Designing a helical minibinder for a secreted Actinomycetes protein

The target is a secreted protein from Actinomycetes, or possibly one domain of it. Its binding site is mostly helical, with a loop at one end.

Target sequence: MTDSNLPSVQLANAITAQLGQLRRHLALAPPHEAAQILANVLDYDTGLLGEVTDLVETGSRFAKVHSERGVLPPEVWLALGRAANELNSVGADLYEHTGTIKQVAAPTPPSSRPAAVPVASAMVVRRRR

The starting binder has 63 residues and two helices: LENLIRGIKWSISRTKDMIKMSKKLAKEAKEDGDKESERYNKQEVKNNKKMLKHLQRILKRLL

Predicted structure:
Amino acid sequence: MTDSNLPSVQLANAITAQLGQLRRHLALAPPHEAAQILANVLDYDTGLLGEVTDLVETGSRFAKVHSERGVLPPEVWLALGRAANELNSVGADLYEHTGTIKQVAAPTPPSSRPAAVPVASAMVVRRRR
Amino acid sequence: LENLIRGIKWSISRTKDMIKMSKKLAKEAKEDGDKESERYNKQEVKNNKKMLKHLQRILKRLL
Repeated sequence: MTDSNLPSVQLANAITAQLGQLRRHLALAPPHEAAQILANVLDYDTGLLGEVTDLVETGSRFAKVHSERGVLPPEVWLALGRAANELNSVGADLYEHTGTIKQVAAPTPPSSRPAAVPVASAMVVRRRR
Repeated sequence: LENLIRGIKWSISRTKDMIKMSKKLAKEAKEDGDKESERYNKQEVKNNKKMLKHLQRILKRLL
């Protein structure tokens, strides 16, 4: 039943491609730009994290309805529900740190010299633990 | 902040429903003699109760 020519499937594929493009931009961006991208993406109210969470919540709701009708096993609904719960928890966690990320995003005046080559590795921040 | 609070409230309600479903699945597994599924779903009840308390603490902090 999944048809790659369906407009909704084409929309999903286009979003996936653009997300990959954004990921590559983030990986190569200078520190201030990378922080701007990160602050935007992780803002639960206006950014991608919230939209992904809402998509998963919508999927969980459909899975619950179809489980009640005997069409889907309830394990699908439970898995999507766990994912939505974890995403909401992550969103709340990251909300407490958005101010710090935005401080890194604050513009620094460029020097009078030509723009430096971006150093993407300087912005790789790894979660510890 | 509005969308985050709404999402946390939805997660609380959903987690309560998930606890009910996992309890049902554990009971059904016990009746079927499926010890592995019973054990899994009882653990899921415990995990979801922890998530519920976590989400309730988050909500209190945001309100």

The binder's first helix runs from the target's loop at Y44 and D45, past N88 and N85, to a nonpolar patch of P74, W77 and L78. Its second helix returns along target R82, S89, A92 and E96. All structures and outcomes here come from computer prediction, and none has been measured.

What happens in the first round, with Y to W at position 40 of the binder? Predicted binding is about the same, so the starting design stays. This second-helix tyrosine only grazes target R82, and the larger tryptophan finds no lasting contact.

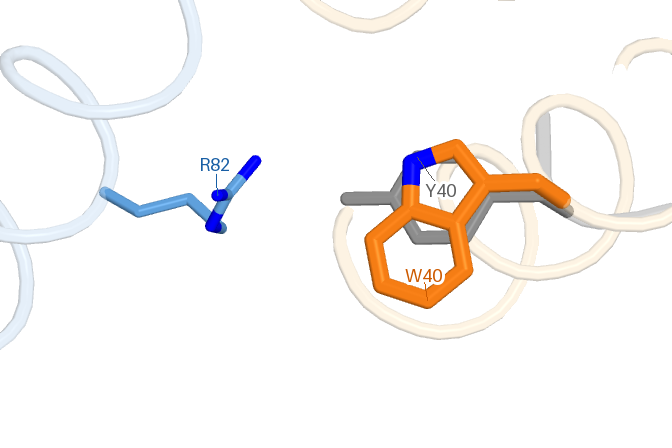
Y to W at position 40 beside target R82, with the old side chain gray, the new one orange and target residues blue. Here and below, any dashes link polar atoms that lie close in one sampled model; only those that persist from model to model count as bonds in the text.

How does M to I at position 51 fare? The design is predicted to bind much more weakly. From the second helix, methionine rests against target N85 and E86, whereas isoleucine hardly reaches N85. Binder W10 also loses target E57. A shorter, branched side chain probably cannot span the gap that methionine fills.

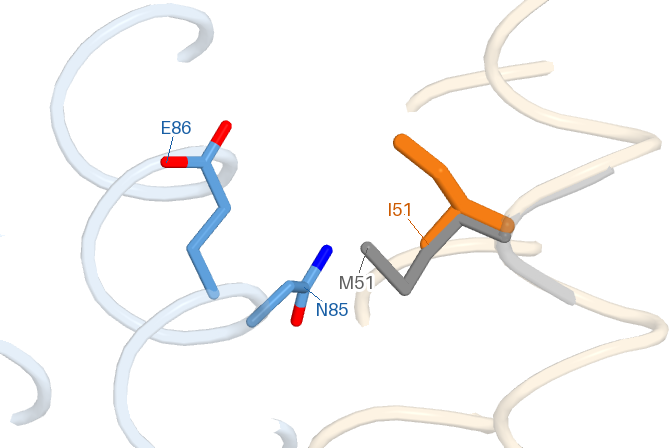
M to I at position 51, with target N85 and E86.

What if M to I at position 51 comes with N to L at position 3 and I to F at position 8? Predicted binding is again far weaker. On the first helix, L3 still touches target D45 but loses asparagine's hydrogen bonds, while F8 reaches target A92 as well as N88. Binder I51 meets target N85 but not E86. The added nonpolar bulk does not make up for the isoleucine.

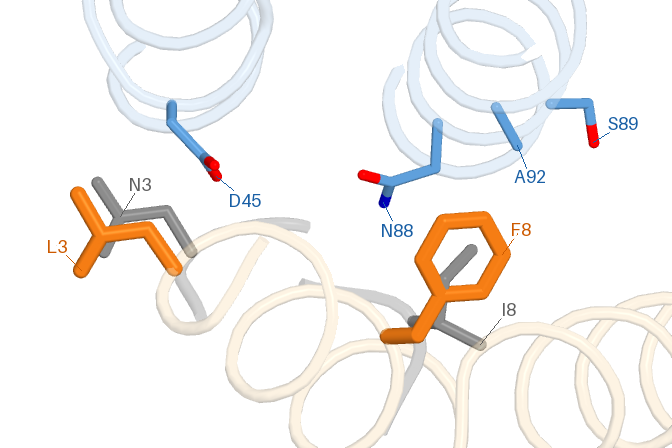
N to L at position 3 and I to F at position 8, with target D45, N88, S89 and A92.

What does G to R at position 7 do? This version is predicted to bind more tightly and becomes the best design so far. Glycine offers only a backbone hydrogen bond to target N88. Arginine extends from the first helix along target Y44, G50, T53 and N88, hydrogen bonds to the backbones of Y44 and G50, and forms a salt bridge with D54. Binder R6 also pairs with target D54. These gains plausibly outweigh the losses, including binder S11's bond to target N85.

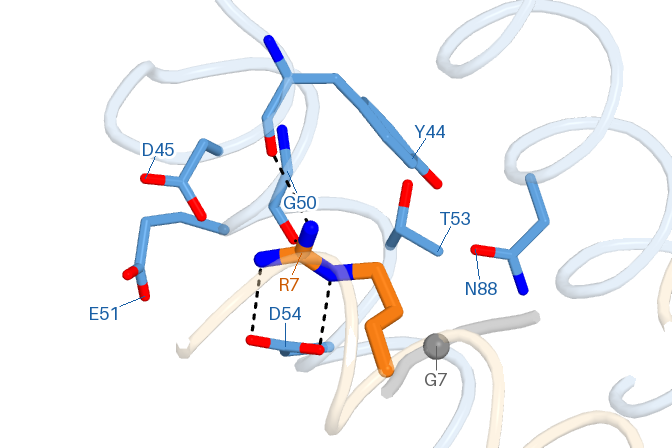
G to R at position 7, with target Y44, G50, T53, D54 and N88.

With binder R7 in place, what comes of M to I at position 21? The binder is predicted to bind more weakly. Methionine, late in the first helix, covers target P74, W77 and L78, but isoleucine touches only W77. Poorer coverage of this patch is the likely cost.

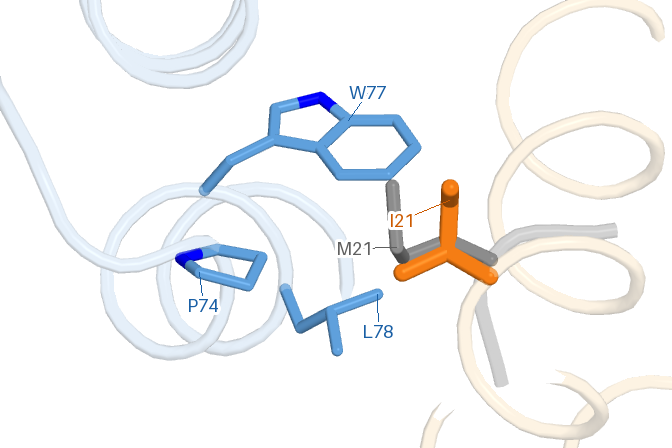
M to I at position 21, with target P74, W77 and L78.

What is the effect of R to K at position 14? Predicted binding weakens. Lysine keeps this first-helix position's salt bridge to target E57 and its hydrogen bonds to N85 and the G81 backbone, and binder S11 even regains target N85. The contacts do not explain the loss.

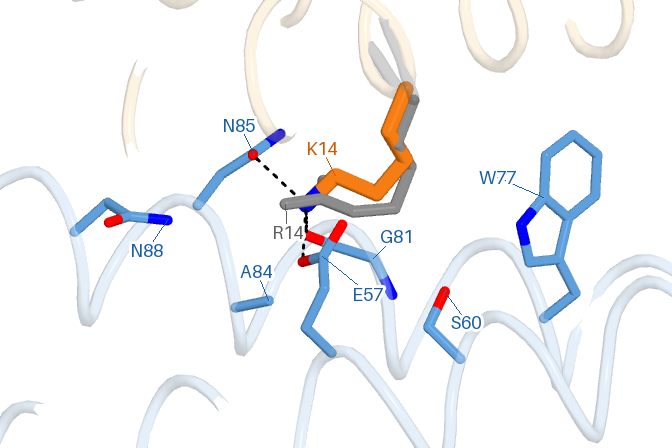
R to K at position 14, with target residues including E57, G81 and N85.

How about M to E at position 21? The prediction barely moves, and methionine stays. Despite its charge, glutamate lies against the same target P74, W77 and L78. Compared with isoleucine, this suggests that reaching across the patch matters more than being wholly nonpolar.

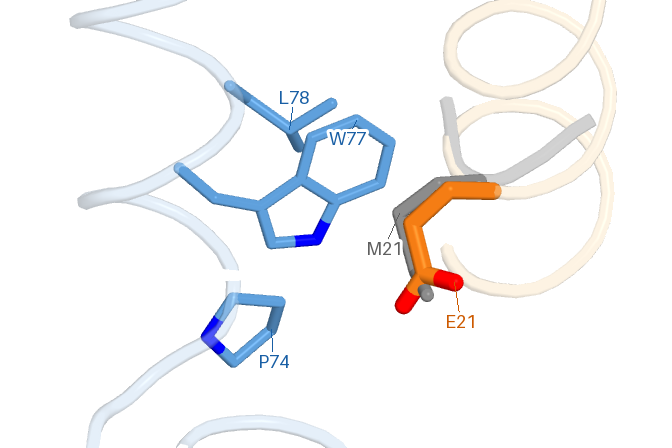
M to E at position 21, with target P74, W77 and L78.

What follows from combining L to Q at position 4, S to K at position 13 and M to E at position 21? The design is predicted to bind about as tightly, and none of the mutations is kept. Binder Q4, early in the first helix, retains target Y44 and D45 but gives up Y95. Position 13 has no steady target contact before or after, and binder E21 again covers the nonpolar patch.

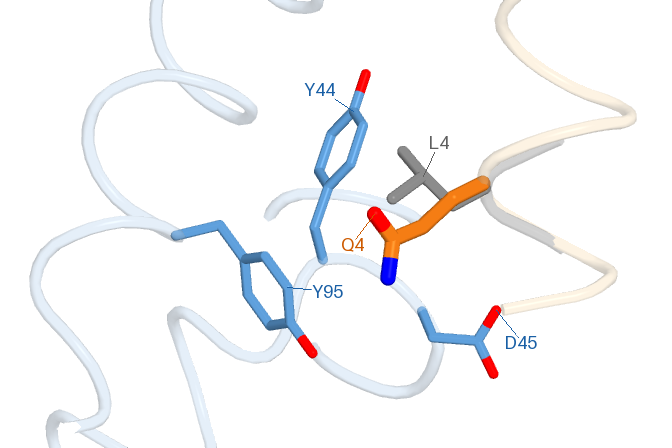
L to Q at position 4, with target Y44, D45 and Y95.

Where do R to M at position 7, M to F at position 21 and I to L at position 58 lead? Together they weaken predicted binding. Binder M7 lies against the target without arginine's hydrogen bonds or salt bridge. Binder F21 keeps the patch covered, and L58 on the second helix touches target S89 as well as A92. Lost polar contacts may contribute, but this round cannot separate the mutations.

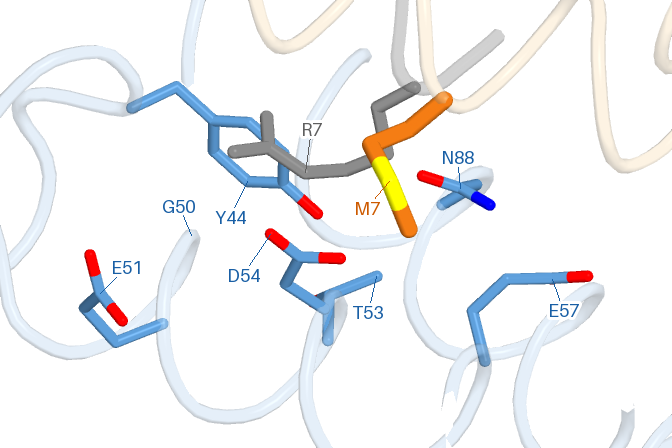
R to M at position 7, with target Y44, T53, D54 and E57.

What about E to W at position 44? The result is predicted to bind more weakly. This second-helix glutamate forms a salt bridge with target R82, while tryptophan merely leans on it. Binder R14 also loses target G81. The opposite charge appears to suit target R82 better than a large ring does.

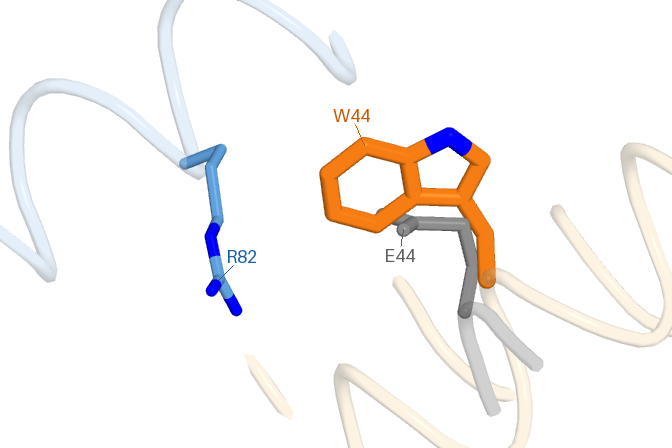
E to W at position 44, with target R82.

How does the binder respond to R to S at position 7, R to Q at position 14 and M to F at position 18? It is predicted to bind far more weakly. Binder S7 holds only target Y44. Binder Q14 loses target E57, G81 and N85 and just brushes W77, while binder F18 keeps target W77, L78 and G81 but loses R82. The emptied network at position 14 is a plausible cause, though it is not isolated here.

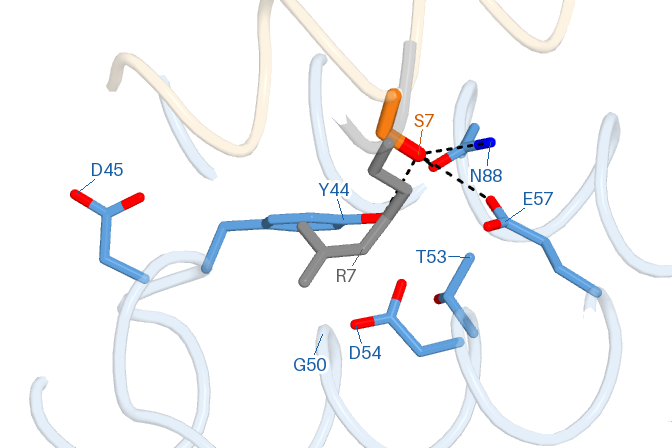
R to S at position 7, with target Y44, G50, D54 and N88.

Does R to F at position 6 change anything? Predicted binding stays roughly level, and arginine remains. Phenylalanine loses the salt bridge to target D54 and finds no stable partner. That bridge seems dispensable, perhaps because binder R7 pairs with the same aspartate.

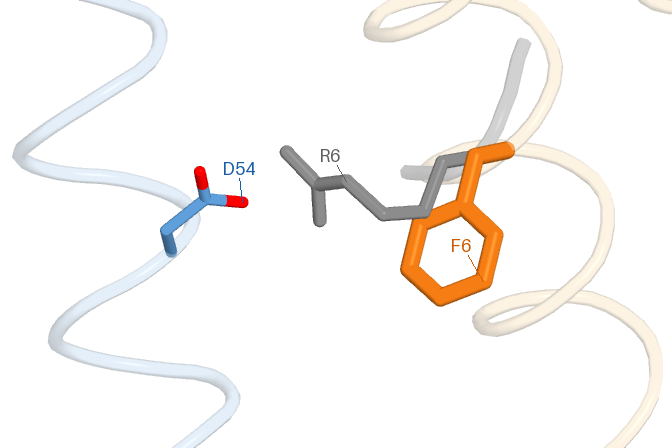
R to F at position 6, with target D54.

What does R to S at position 7 do alone? The design is predicted to bind about as tightly, and the best design so far keeps R7. Serine trades arginine's network for a hydrogen bond to target N88, and binder S11 regains target N85, which may compensate. The earlier large loss therefore probably involves the mutations at positions 14 or 18.

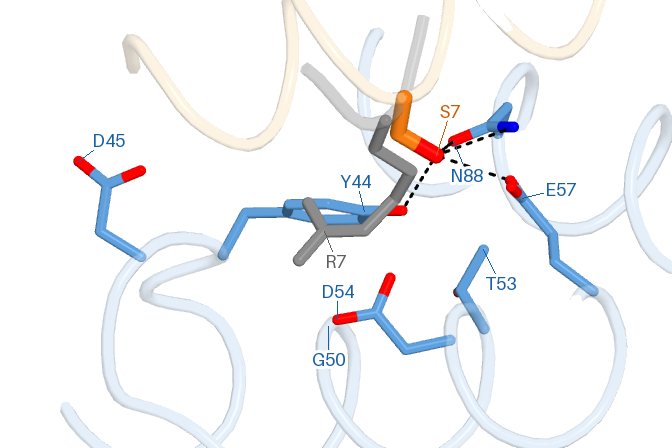
R to S at position 7, with target Y44, T53, D54 and N88.

And L to V at position 4? This binder is predicted to bind more tightly, making it the best design so far. Valine touches target Y44, D45 and Y95 as leucine does, though the backbone hydrogen bond to D45 goes. Binder L1 gains a backbone hydrogen bond to target Y95, and binder R7 gains one to target N88 while settling against D54. A smaller side chain may let this end of the helix seat better.

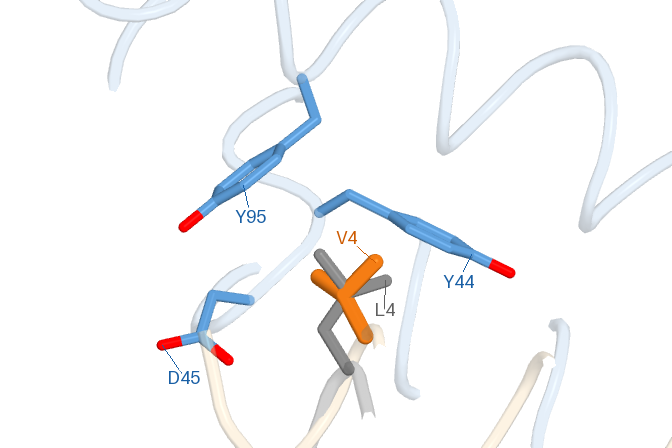
L to V at position 4, with target Y44, D45 and Y95.

Building on binder V4 and R7, what comes of L to F at position 1, R to K at position 7 and L to K at position 25? Predicted binding falls sharply. Binder F1 loses the backbone bond to target Y95. Binder K7 keeps the salt bridge to target D54 but none of arginine's hydrogen bonds. Binder K25 leaves target P74 to pair with E75, and binder M21 loses target P74 too. Both ends of the first helix are disturbed, so no single mutation can be blamed.

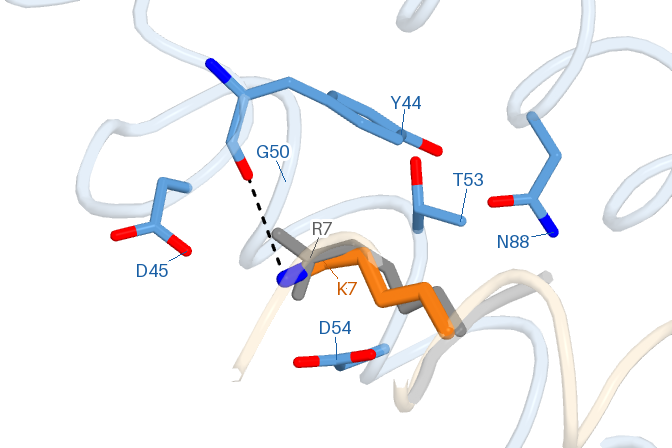
R to K at position 7, with target Y44, G50 and D54.

How does L to I at position 55 turn out? The design is predicted to bind more weakly. Either side chain only skims target N85 and N88 from the second helix, but binder R7, I8 and S11 all lose contacts with target N88. Branching nearer the backbone may alter how the binder's helices sit together.

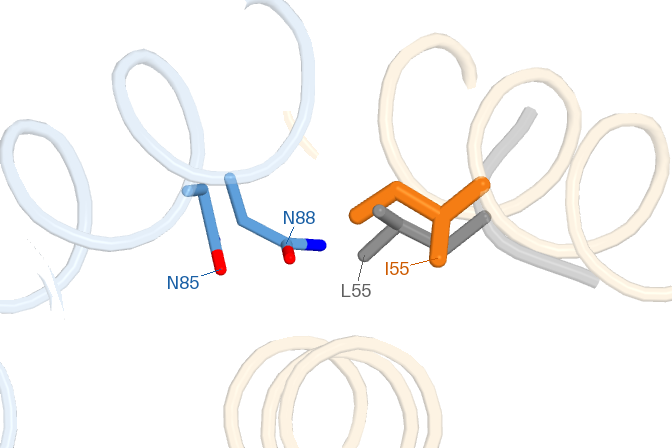
L to I at position 55, with target N85 and N88.

What happens with L to M at position 1, V to A at position 4 and R to Q at position 7? There is little change in predicted binding, and the set is not kept. Binder M1 touches target Y44, D45 and Y95 without leucine's backbone bonds. Binder A4 loses target Y95 but bonds through its backbone to D45, and binder Q7 holds only a hydrogen bond to target N88. New contacts, from binder S11 to target E57 and from binder I58 and L62 to target Y44, may offset the losses.

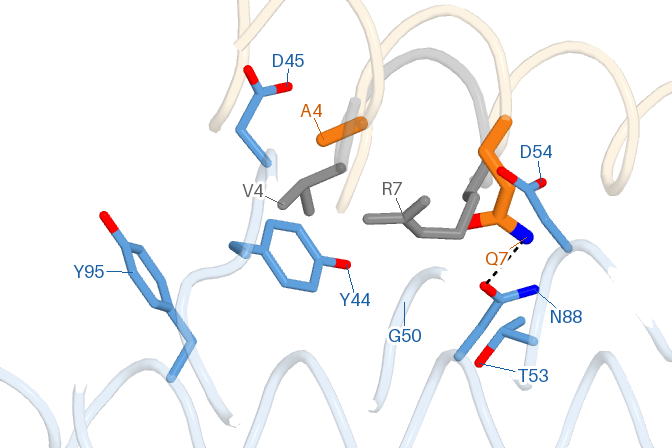
R to Q at position 7 and V to A at position 4, with target Y44, D45, D54, N88 and Y95.

What is the result of E to V at position 2? Predicted binding is essentially unchanged, so glutamate stays. It scarcely meets target D45, whereas binder V2 and V4 both gain backbone hydrogen bonds to that residue. Extra contacts do not always improve a prediction.

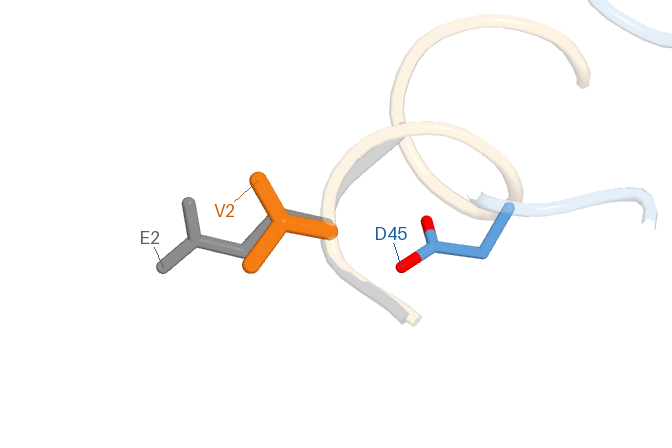
E to V at position 2, with target D45.

How do V to A at position 4, M to E at position 21 and R to K at position 61 fare together? The combination is predicted to bind more tightly and is carried forward. Binder A4 keeps target Y44, drops Y95 and makes a backbone bond to D45. Binder E21 still spans target P74, W77 and L78, while binder K61 gives up arginine's salt bridge to target E96. Elsewhere, binder W10, S11 and L55 gain contacts with target R61, E57 and N88 respectively, and binder L1 lets go of the target. A small repositioning may explain the gain, but no one mutation can take the credit.

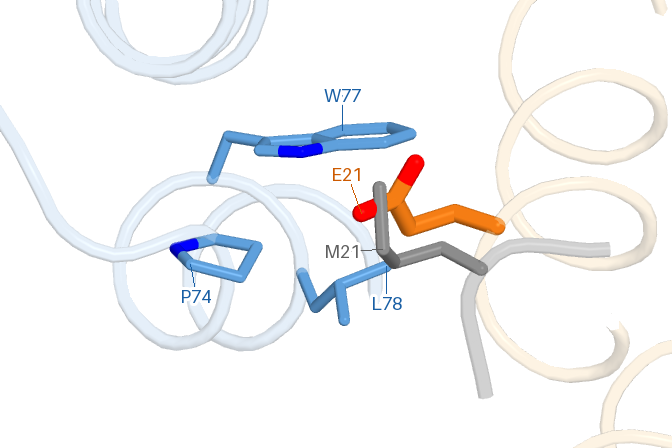
M to E at position 21, with target P74, W77 and L78.

That design is the best overall and is predicted to bind far more tightly than the start, with a confidently modelled interface. It differs from the starting binder by A4, R7, E21 and K61.

Final sequence: LENAIRRIKWSISRTKDMIKESKKLAKEAKEDGDKESERYNKQEVKNNKKMLKHLQRILKKLL

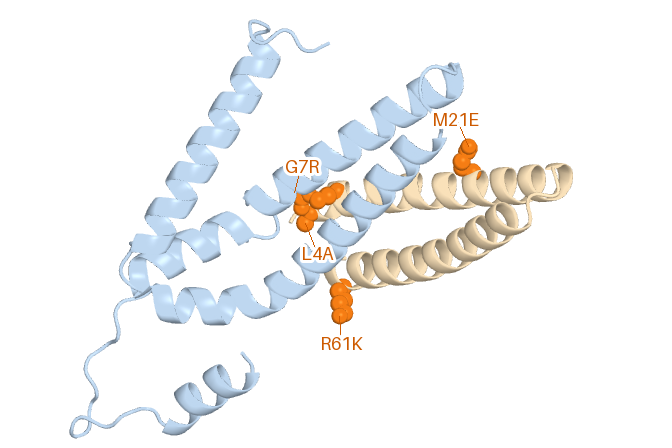
The whole final complex, with the target pale blue, the binder pale orange and side chains that differ from the start as orange spheres.

Against this target, the predictions favor a first helix that carries most of the interface. Beside the target's Y44 and D45 loop, they favor a small residue at binder position 4: valine, or alanine in the final combination. At position 7, arginine reaching target D54 and the nearby backbone improves on glycine, although serine bonding to target N88 does about as well. In the middle, position 14 does better with arginine than lysine against target E57, G81 and N85. Farther along, binder M18, E21 and L25 cover the nonpolar patch, where position 21 accepts either methionine or glutamate.

On the second helix, the predictions favor glutamate at position 44 opposite target R82, methionine at 51 against target N85, and leucine at 55 near target N88. Binder positions 2, 6 and 40 tolerate the mutations tried. The changes to avoid are isoleucine at 21, 55 and especially 51, tryptophan in place of the charge at 44, and combinations that strip the polar contacts from positions 7 and 14 together or disturb both ends of the first helix.